The target is the host cell division inhibitor Icd-like protein of Enterobacteriaceae, or possibly one domain of it. The site consists mainly of beta strands, with adjoining loops and a helical stretch, and it mixes hydrophobic side chains with charged ones.

Target sequence: MATTLTPSHPQFVFVFAAVRRADRKPRICMLRAVAGDEHAARLSLVRDYILSFAGRLPVAEVRA

The binder is a 120-residue nanobody (VHH), which starts as: QVQLQESGGGLVQPGGSLRLSCAASGFTIRHYLSYWVRQAPEKGLEWVSTISPSGREPYYKDSVKGRFTVSRDNAKNTLYLQMNSLKPEDAAQYYCAAYDISYYDNPEYRGQGTQVTVSS

Predicted structure:
């Protein structure tokens, strides 16, 4: 049977310092993505942005 | 009204140290992810460092790691950046900023900045 990869680890809010690839004038904006690891968080954003990892928070802190 | 005010910049020799401060007013900074960016004419705006709301999770741009230390004093509603072993490429206007992580992207709060100059 197939091995199931389920998230048994906490999810985090990853924060990136980002510059849009289409922008000619460099402006940093901060973006967030919820994921189990940094690679997964980057995948949803990397097409449109140049990303620098800028933080990781537990999801519970975002709701606080 | 919400404001951030940076201070502590100045002129320093290569290898020297400065401590920047960022005082928040009109809001409680402890609930925000806080960060430093810098701007130099030839490089544009660069992210430098981030610190989690609790202060337990500092993060740094690779080129400053080991030389800079970010911290916060939530009782004083103030963010700090200790800068050691300063290099000419660190010269820039430094801005602190706060990000409410509840939003997908950040309407930016940023102060007027404080100038760091590194010269021989």
């Amino acid at each position: 049977m197939a091995t199931t990869l389920t998230p048994s680890h906490p999810q985090f809010v990853f924060v990136f310092a980002a510059v849009r690839r289409a922008d000619r004038k460099p402006r940093i904006c901060m973006l967030r993505a919820v994921a189990g690891d940094e690679h997964a968080a980057r995948l949803s954003l990397v097409r449109d942005y140049i990303l620098s990892f800028a933080g990781r928070l537990p999801v519970a802190e975002v709701r606080a | 009204q919400v404001q951030l005010q940076e201070s502590g910049g100045g002129l320093v020799q290569p290898g020297g140290s400065l401590r920047l401060s960022c005082a928040a007013s009109g809001f409680t900074i402890r609930h925000y992810l806080s960060y430093w960016v810098r701007q130099a004419p030839e490089k544009g705006l660069e992210w430098v460092s981030t610190i989690s709301p609790s202060g337990r999770e500092p993060y740094y741009k690779d080129s400053v790691k080991g030389r800079f230390t970010v911290s916060r004093d939530n009782a004083k509603n103030t963010l700090y950046l200790q800068m050691n072993s300063l290099k000419p490429e660190d010269a820039a206007q430094y801005y602190c900023a706060a990000y409410d992580i509840s939003y997908y992207d950040n309407p930016e709060y940023r102060g007027q900045g404080t100038q760091v100059t590194v010269s021989s």

All structures and binding outcomes here are predictions drawn from modeled interfaces, not measurements. Numbering is sequential along each chain and follows no antibody scheme. Each mutant is made from, and compared with, the best design so far, called the reference.

In the starting model, the binder's framework residues V37 and L45 rest against target I28, and its W47 against target A17 and A54. All three complementarity-determining regions (CDRs) also touch the site.

The binder bearing Y99L is predicted to underperform the reference. In CDR3, Y99 lies against target V15 and M30, whereas the leucine mutant cannot be placed reliably on the target. Leucine is hydrophobic too, so this patch probably needs the reach or flat face of the ring. Tyrosine stays.

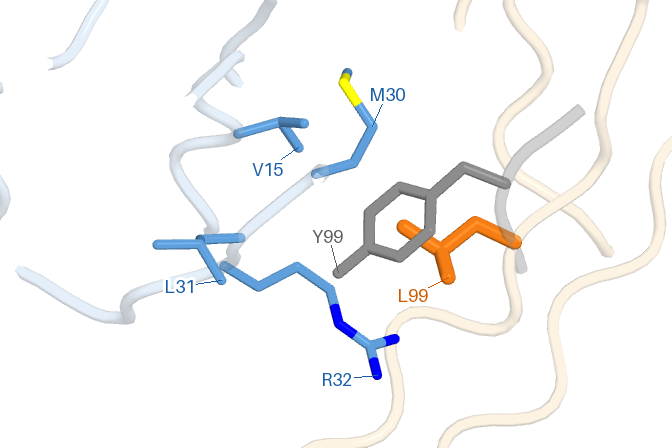
Y99L near target V15, M30, L31 and R32, with the old side chain gray, the new one orange and target residues blue. These views use one predicted model apiece and draw its polar contacts as dashes; the description keeps to bonds found in a majority of the models.

The S54G mutant shows essentially unchanged predicted binding. Serine at this CDR2 position only grazes target E61, and glycine forms a hydrogen bond to that glutamate through its own backbone. Glycine also makes a loop more flexible, which may offset the new bond. The mutation is not kept.

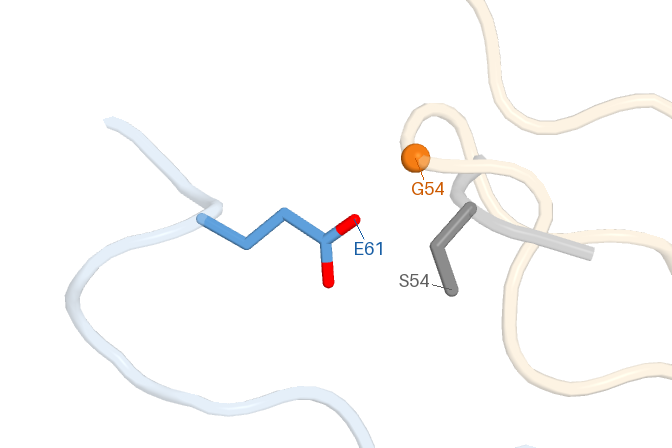
S54G beside target E61.

Given P53Y+S102A, the binder is expected to bind less readily. P53 in CDR2 sits against target L57, while S102 in CDR3 just brushes target R32 and V62. The mutant has no dependable bound model. Replacing a compact, rigid proline with a bulky ring could disturb CDR2, but neither mutation is tested alone, and both are dropped.

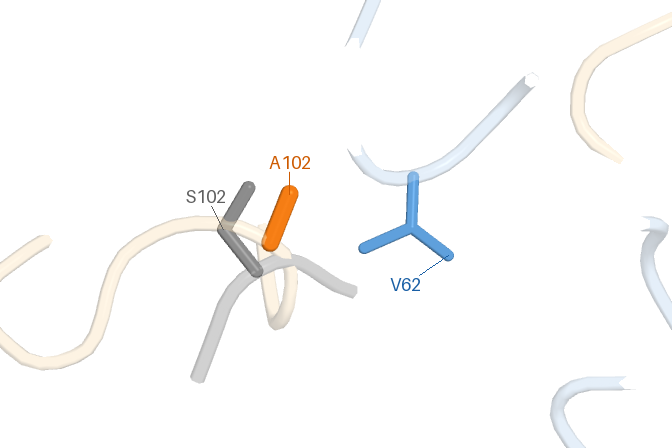
S102A near target V62, with the mutant laid onto the reference pose.

The modeled interface after Y99D+E108Q is plausibly less stable. These CDR3 mutations remove the ring that covers target V15 and M30 and the charge that forms a salt bridge with target R27. No convincing pose emerges. Either loss could matter, and this pair alone cannot separate them.

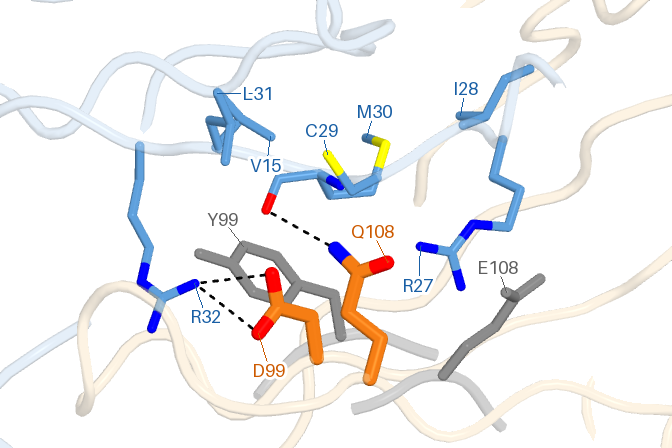
Y99D+E108Q with target V15, R27, M30 and R32.

Predicted binding after Y99D alone is weaker, again without a reliable pose. The aspartate is therefore enough to do harm even with binder E108 intact, plausibly because a short, charged side chain is a poor partner for target V15 and M30. Together with Y99L, this points to a need for a large aromatic residue.

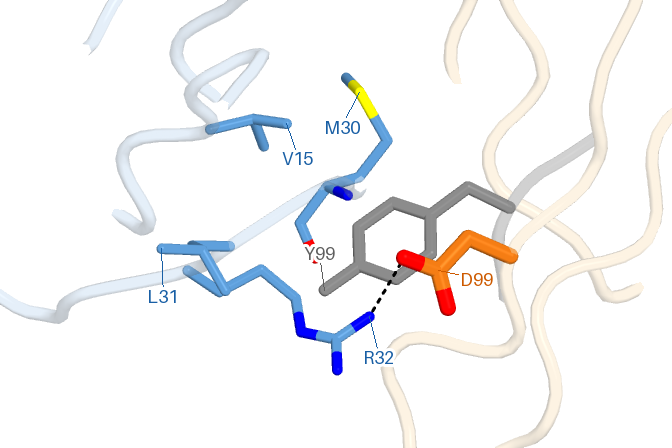
Y99D with target V15, M30, L31 and R32.

L33K, compared with the reference, produces looser computed binding. L33 in CDR1 makes a nonpolar contact with target V15, and with lysine the model finds no well-defined complex. A likely reason is the cost of stripping water from a charged amine next to a valine, which offers nothing in return.

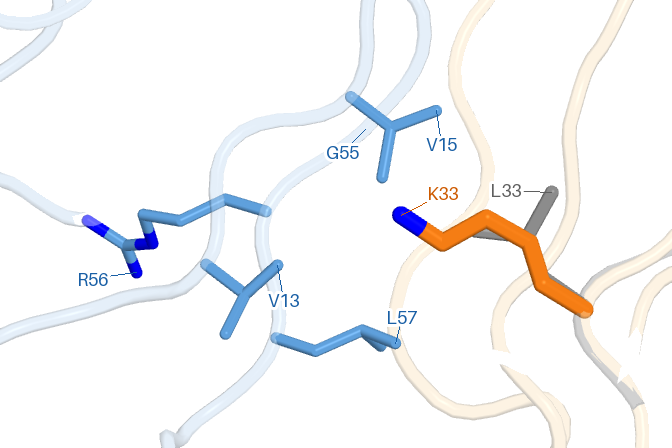
L33K laid onto the reference pose, near target V13, V15 and L57.

The binder bearing Y35D+Y59T falls behind the reference in predicted binding. Y35 in CDR1 leans on target M30. Y59 in CDR2 lies along target F53, A54 and G55 and hydrogen-bonds to the backbone of target R56. The mutant's placement is uncertain. Small polar residues probably cannot cover the same surface, although the blame cannot be divided between them.

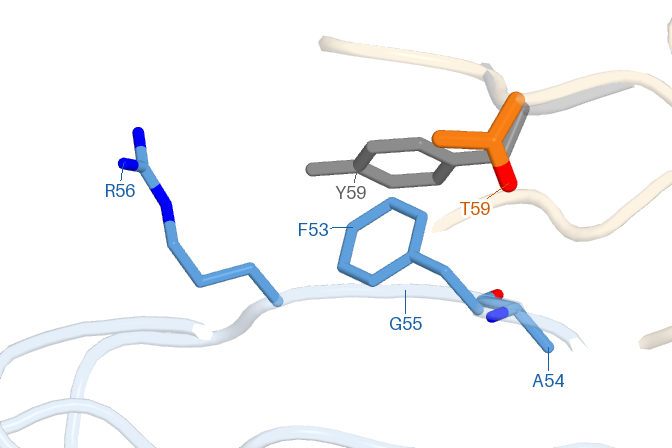
Y59T laid onto the reference pose, beside target F53, A54, G55 and R56.

The I101R mutant shows reduced binding in the prediction. I101 in CDR3 nestles among target V13, V15, R32, L57 and V62, and its backbone hydrogen-bonds to that R32. Arginine yields no trustworthy pose. It would bring a long, positive side chain into a mostly hydrophobic patch already bordered by a positive charge, which may explain the loss.

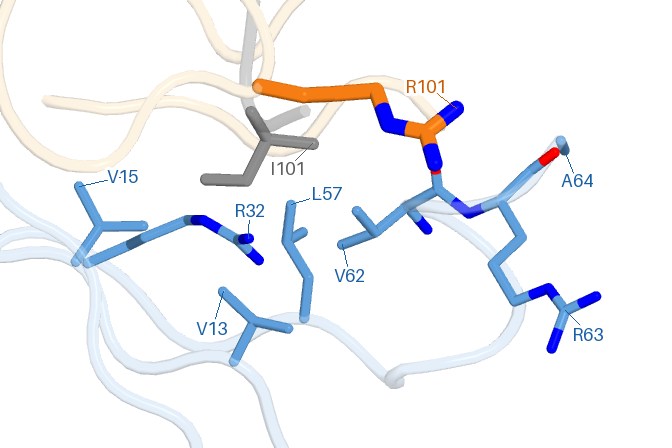
I101R laid onto the reference pose, among target V13, V15, R32, L57 and V62.

With I101L, the binder is expected to bind about as before. Leucine keeps the backbone bond to target R32 and the packing with target L57 and V62, but gives up the rest of isoleucine's packing. Meanwhile, binder S52 meets target L57 and binder Y99 meets target R32. Hydrophobic character seems to matter more here than exact branching. The starting design remains the reference.

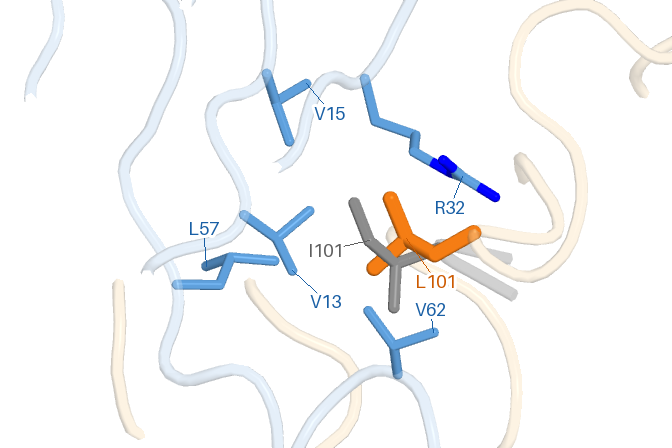
I101L among target V13, V15, R32, L57 and V62.

The modeled interface after P53E+E57Y is plausibly more stable. In CDR2, position 53 trades its contact with target L57 for a glancing one with target E61. Binder E57 hardly reaches target R56, but the tyrosine replacing it spreads over target L57, P58 and E61. Binder S52 also gains packing and a hydrogen bond with target E61. The added aromatic surface is an attractive explanation, though the gain belongs to the pair. Both mutations enter the reference.

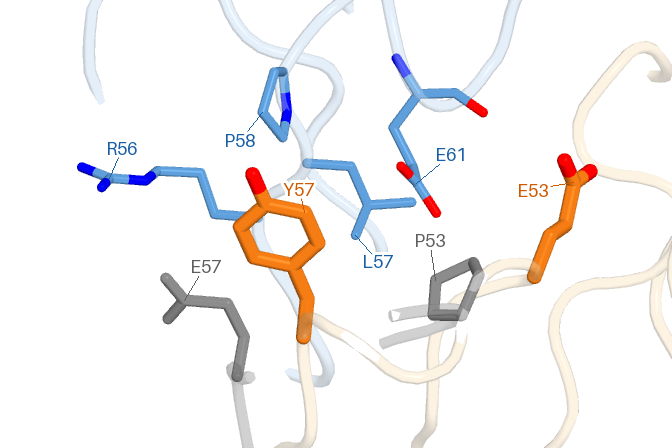
P53E+E57Y with target R56, L57, P58 and E61.

Binding after S34M is predicted to be stronger. Neither serine nor methionine at this CDR1 position keeps a consistent contact with the target, so the contacts do not explain the result. Better packing within the nanobody is one untested possibility. S34M is carried forward.

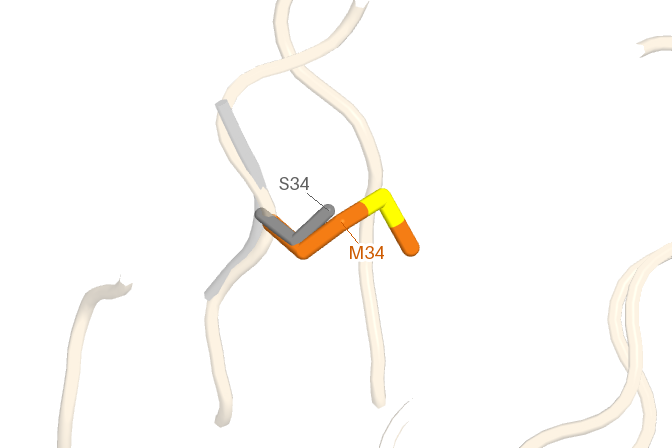
S34M, with no target residue close enough to be drawn.

S102V, set against this reference, produces tighter modeled binding. Serine only skims target R32 and V62, whereas valine settles against V62, a natural match of small hydrophobic side chains. Elsewhere in CDR3, Y99 gains a hydrogen bond to the backbone of target R32, Y104 rests on that arginine, and E108 meets target C29. Valine may thus help seat the whole loop, and it joins the reference.

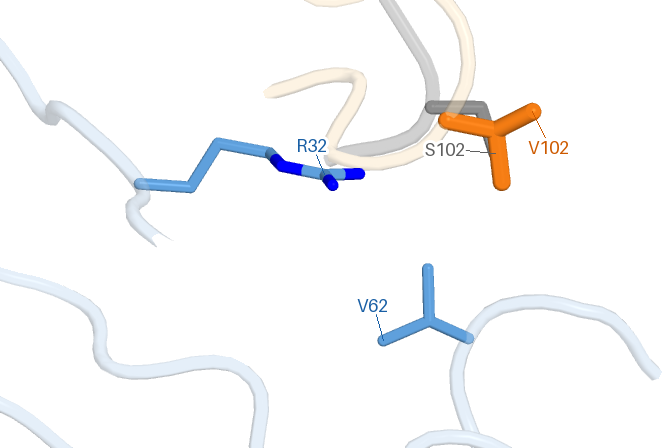
S102V beside target R32 and V62.

The binder bearing Y59F is predicted to perform much like the reference. Removing the hydroxyl costs the hydrogen bond to the backbone of target R56, but the ring still covers target F53 through R56 and now reaches target L57. This suggests that the ring does most of the work. The reference keeps tyrosine.

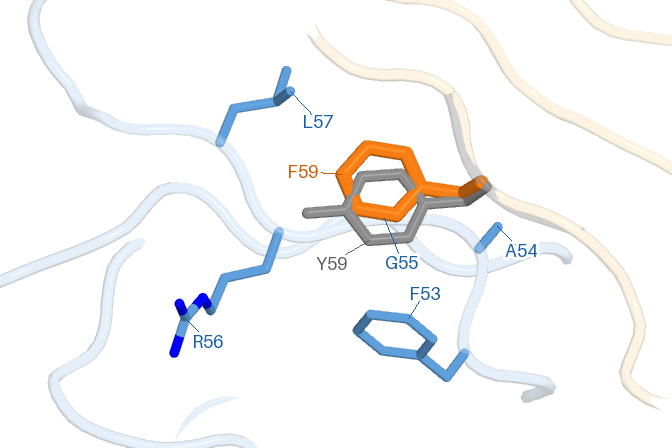
Y59F along target F53, A54, G55, R56 and L57.

The T50M+S54K mutant shows about the same computed binding. In CDR2, T50 hydrogen-bonds to the backbone of target A54, while methionine instead presses against target V15, A54 and L57. Binder W47 and Y99 add contacts with target M30 and L31, respectively. However, binder S54 by now hydrogen-bonds to target E61, which lysine scarcely reaches, and binder S52 loses its hold on that glutamate too. New packing may balance lost polar bonds. Neither mutation is kept.

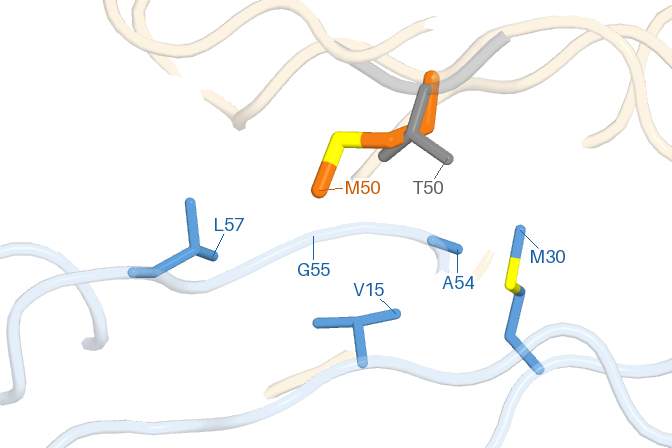
T50M among target V15, M30, A54, G55 and L57.

Carrying R56N, the binder is expected to bind much as it did. Its own R56, in CDR2, makes only marginal contact with target E61, and asparagine has no lasting contact at all. Opposite charges apparently contribute little when they meet so loosely. The reference is unchanged.

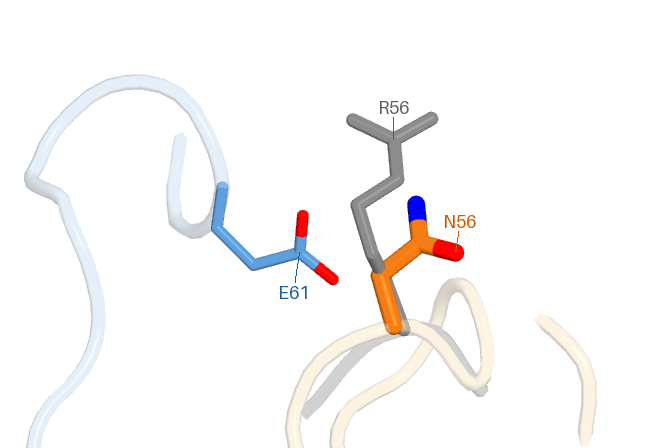
Binder mutation R56N near target E61.

The interface after Y57K is predicted to be far less stable. Lysine still lies against target L57 and P58 but no longer against target E61, which also loses its packing with binder S52 and its bond to the backbone of binder S54. A positive charge near a glutamate is thus no guarantee of a gain. The tyrosine ring probably helps hold this part of CDR2 against the target, and it stays.

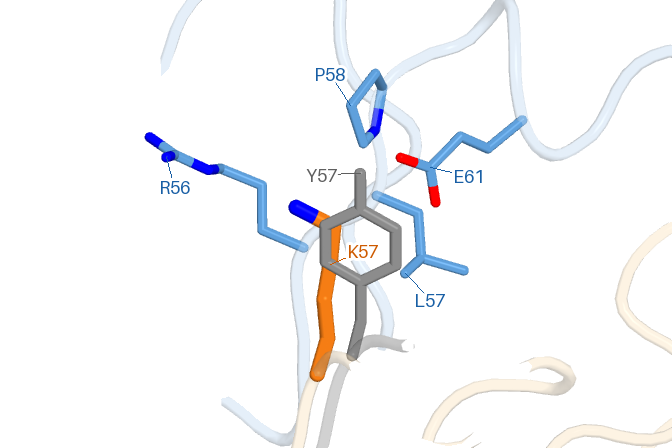
Y57K with target R56, L57, P58 and E61.

Computed binding after Y59D is much weaker. The ring that covers target F53 through R56 is gone, along with the hydroxyl that bonds to the target backbone, and the mutant cannot be positioned with confidence. Since phenylalanine is tolerated here, the likely causes are the missing ring and the added charge. That reading also fits the earlier mutant containing Y59T.

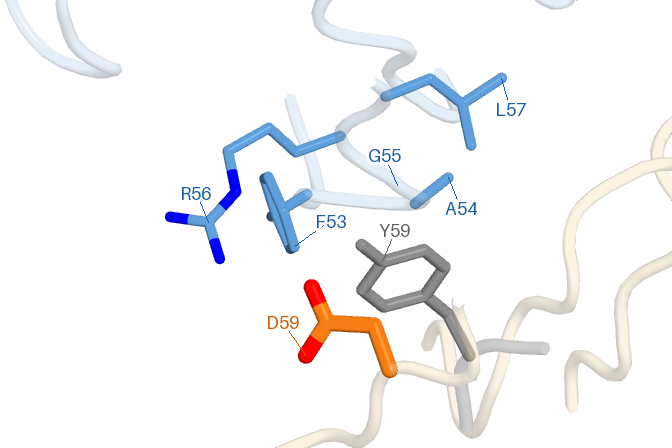
Y59D beside target F53, A54, G55, R56 and L57.

The best design of the series carries S34M+P53E+E57Y+S102V. It ranks far above the start in predicted binding, and its interface is modeled with moderate confidence.

Final sequence: QVQLQESGGGLVQPGGSLRLSCAASGFTIRHYLMYWVRQAPEKGLEWVSTISESGRYPYYKDSVKGRFTVSRDNAKNTLYLQMNSLKPEDAAQYYCAAYDIVYYDNPEYRGQGTQVTVSS

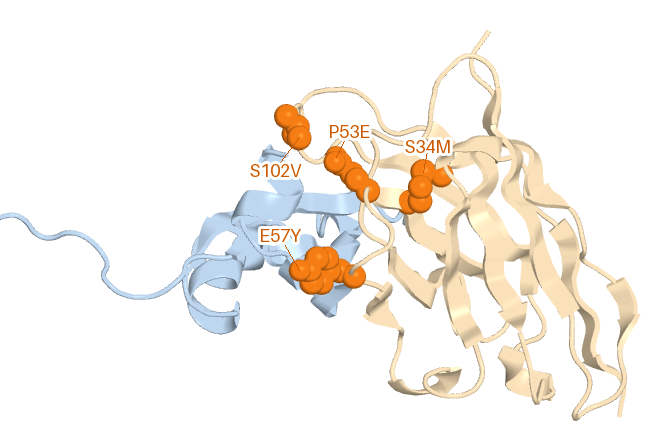
The whole final complex, with the target pale blue, the binder pale orange and the side chains that differ from the start as orange spheres.

For this target, the predictions favor a binder with aromatic rings at positions 57, 59 and 99. Binder Y57 covers target L57, P58 and E61, tyrosine or phenylalanine at 59 follows the target strand from F53 to R56, and binder Y99 rests on target M30. Aliphatic side chains suit the other tested hydrophobic contacts: leucine at 33 against target V15, and isoleucine or leucine at 101 and valine at 102 against target V62. Methionine is favored at 34 without steady target contact, while glutamate at 53 is supported only in company with Y57.

Around this core, binder S52 and S54 hydrogen-bond to target E61, and binder T50, Y99, E108 and R110 to the target's backbone. Binder Y35, V37, L45 and W47 add packing, though none is tested alone. Binder positions 54 and 56 tolerate the changes tried, as does 50 within a pair. What the predictions disfavor is replacing the key rings with nonaromatic side chains, or putting charge at binder positions 33, 57, 59, 99 or 101, even where an opposite charge lies close by on the target.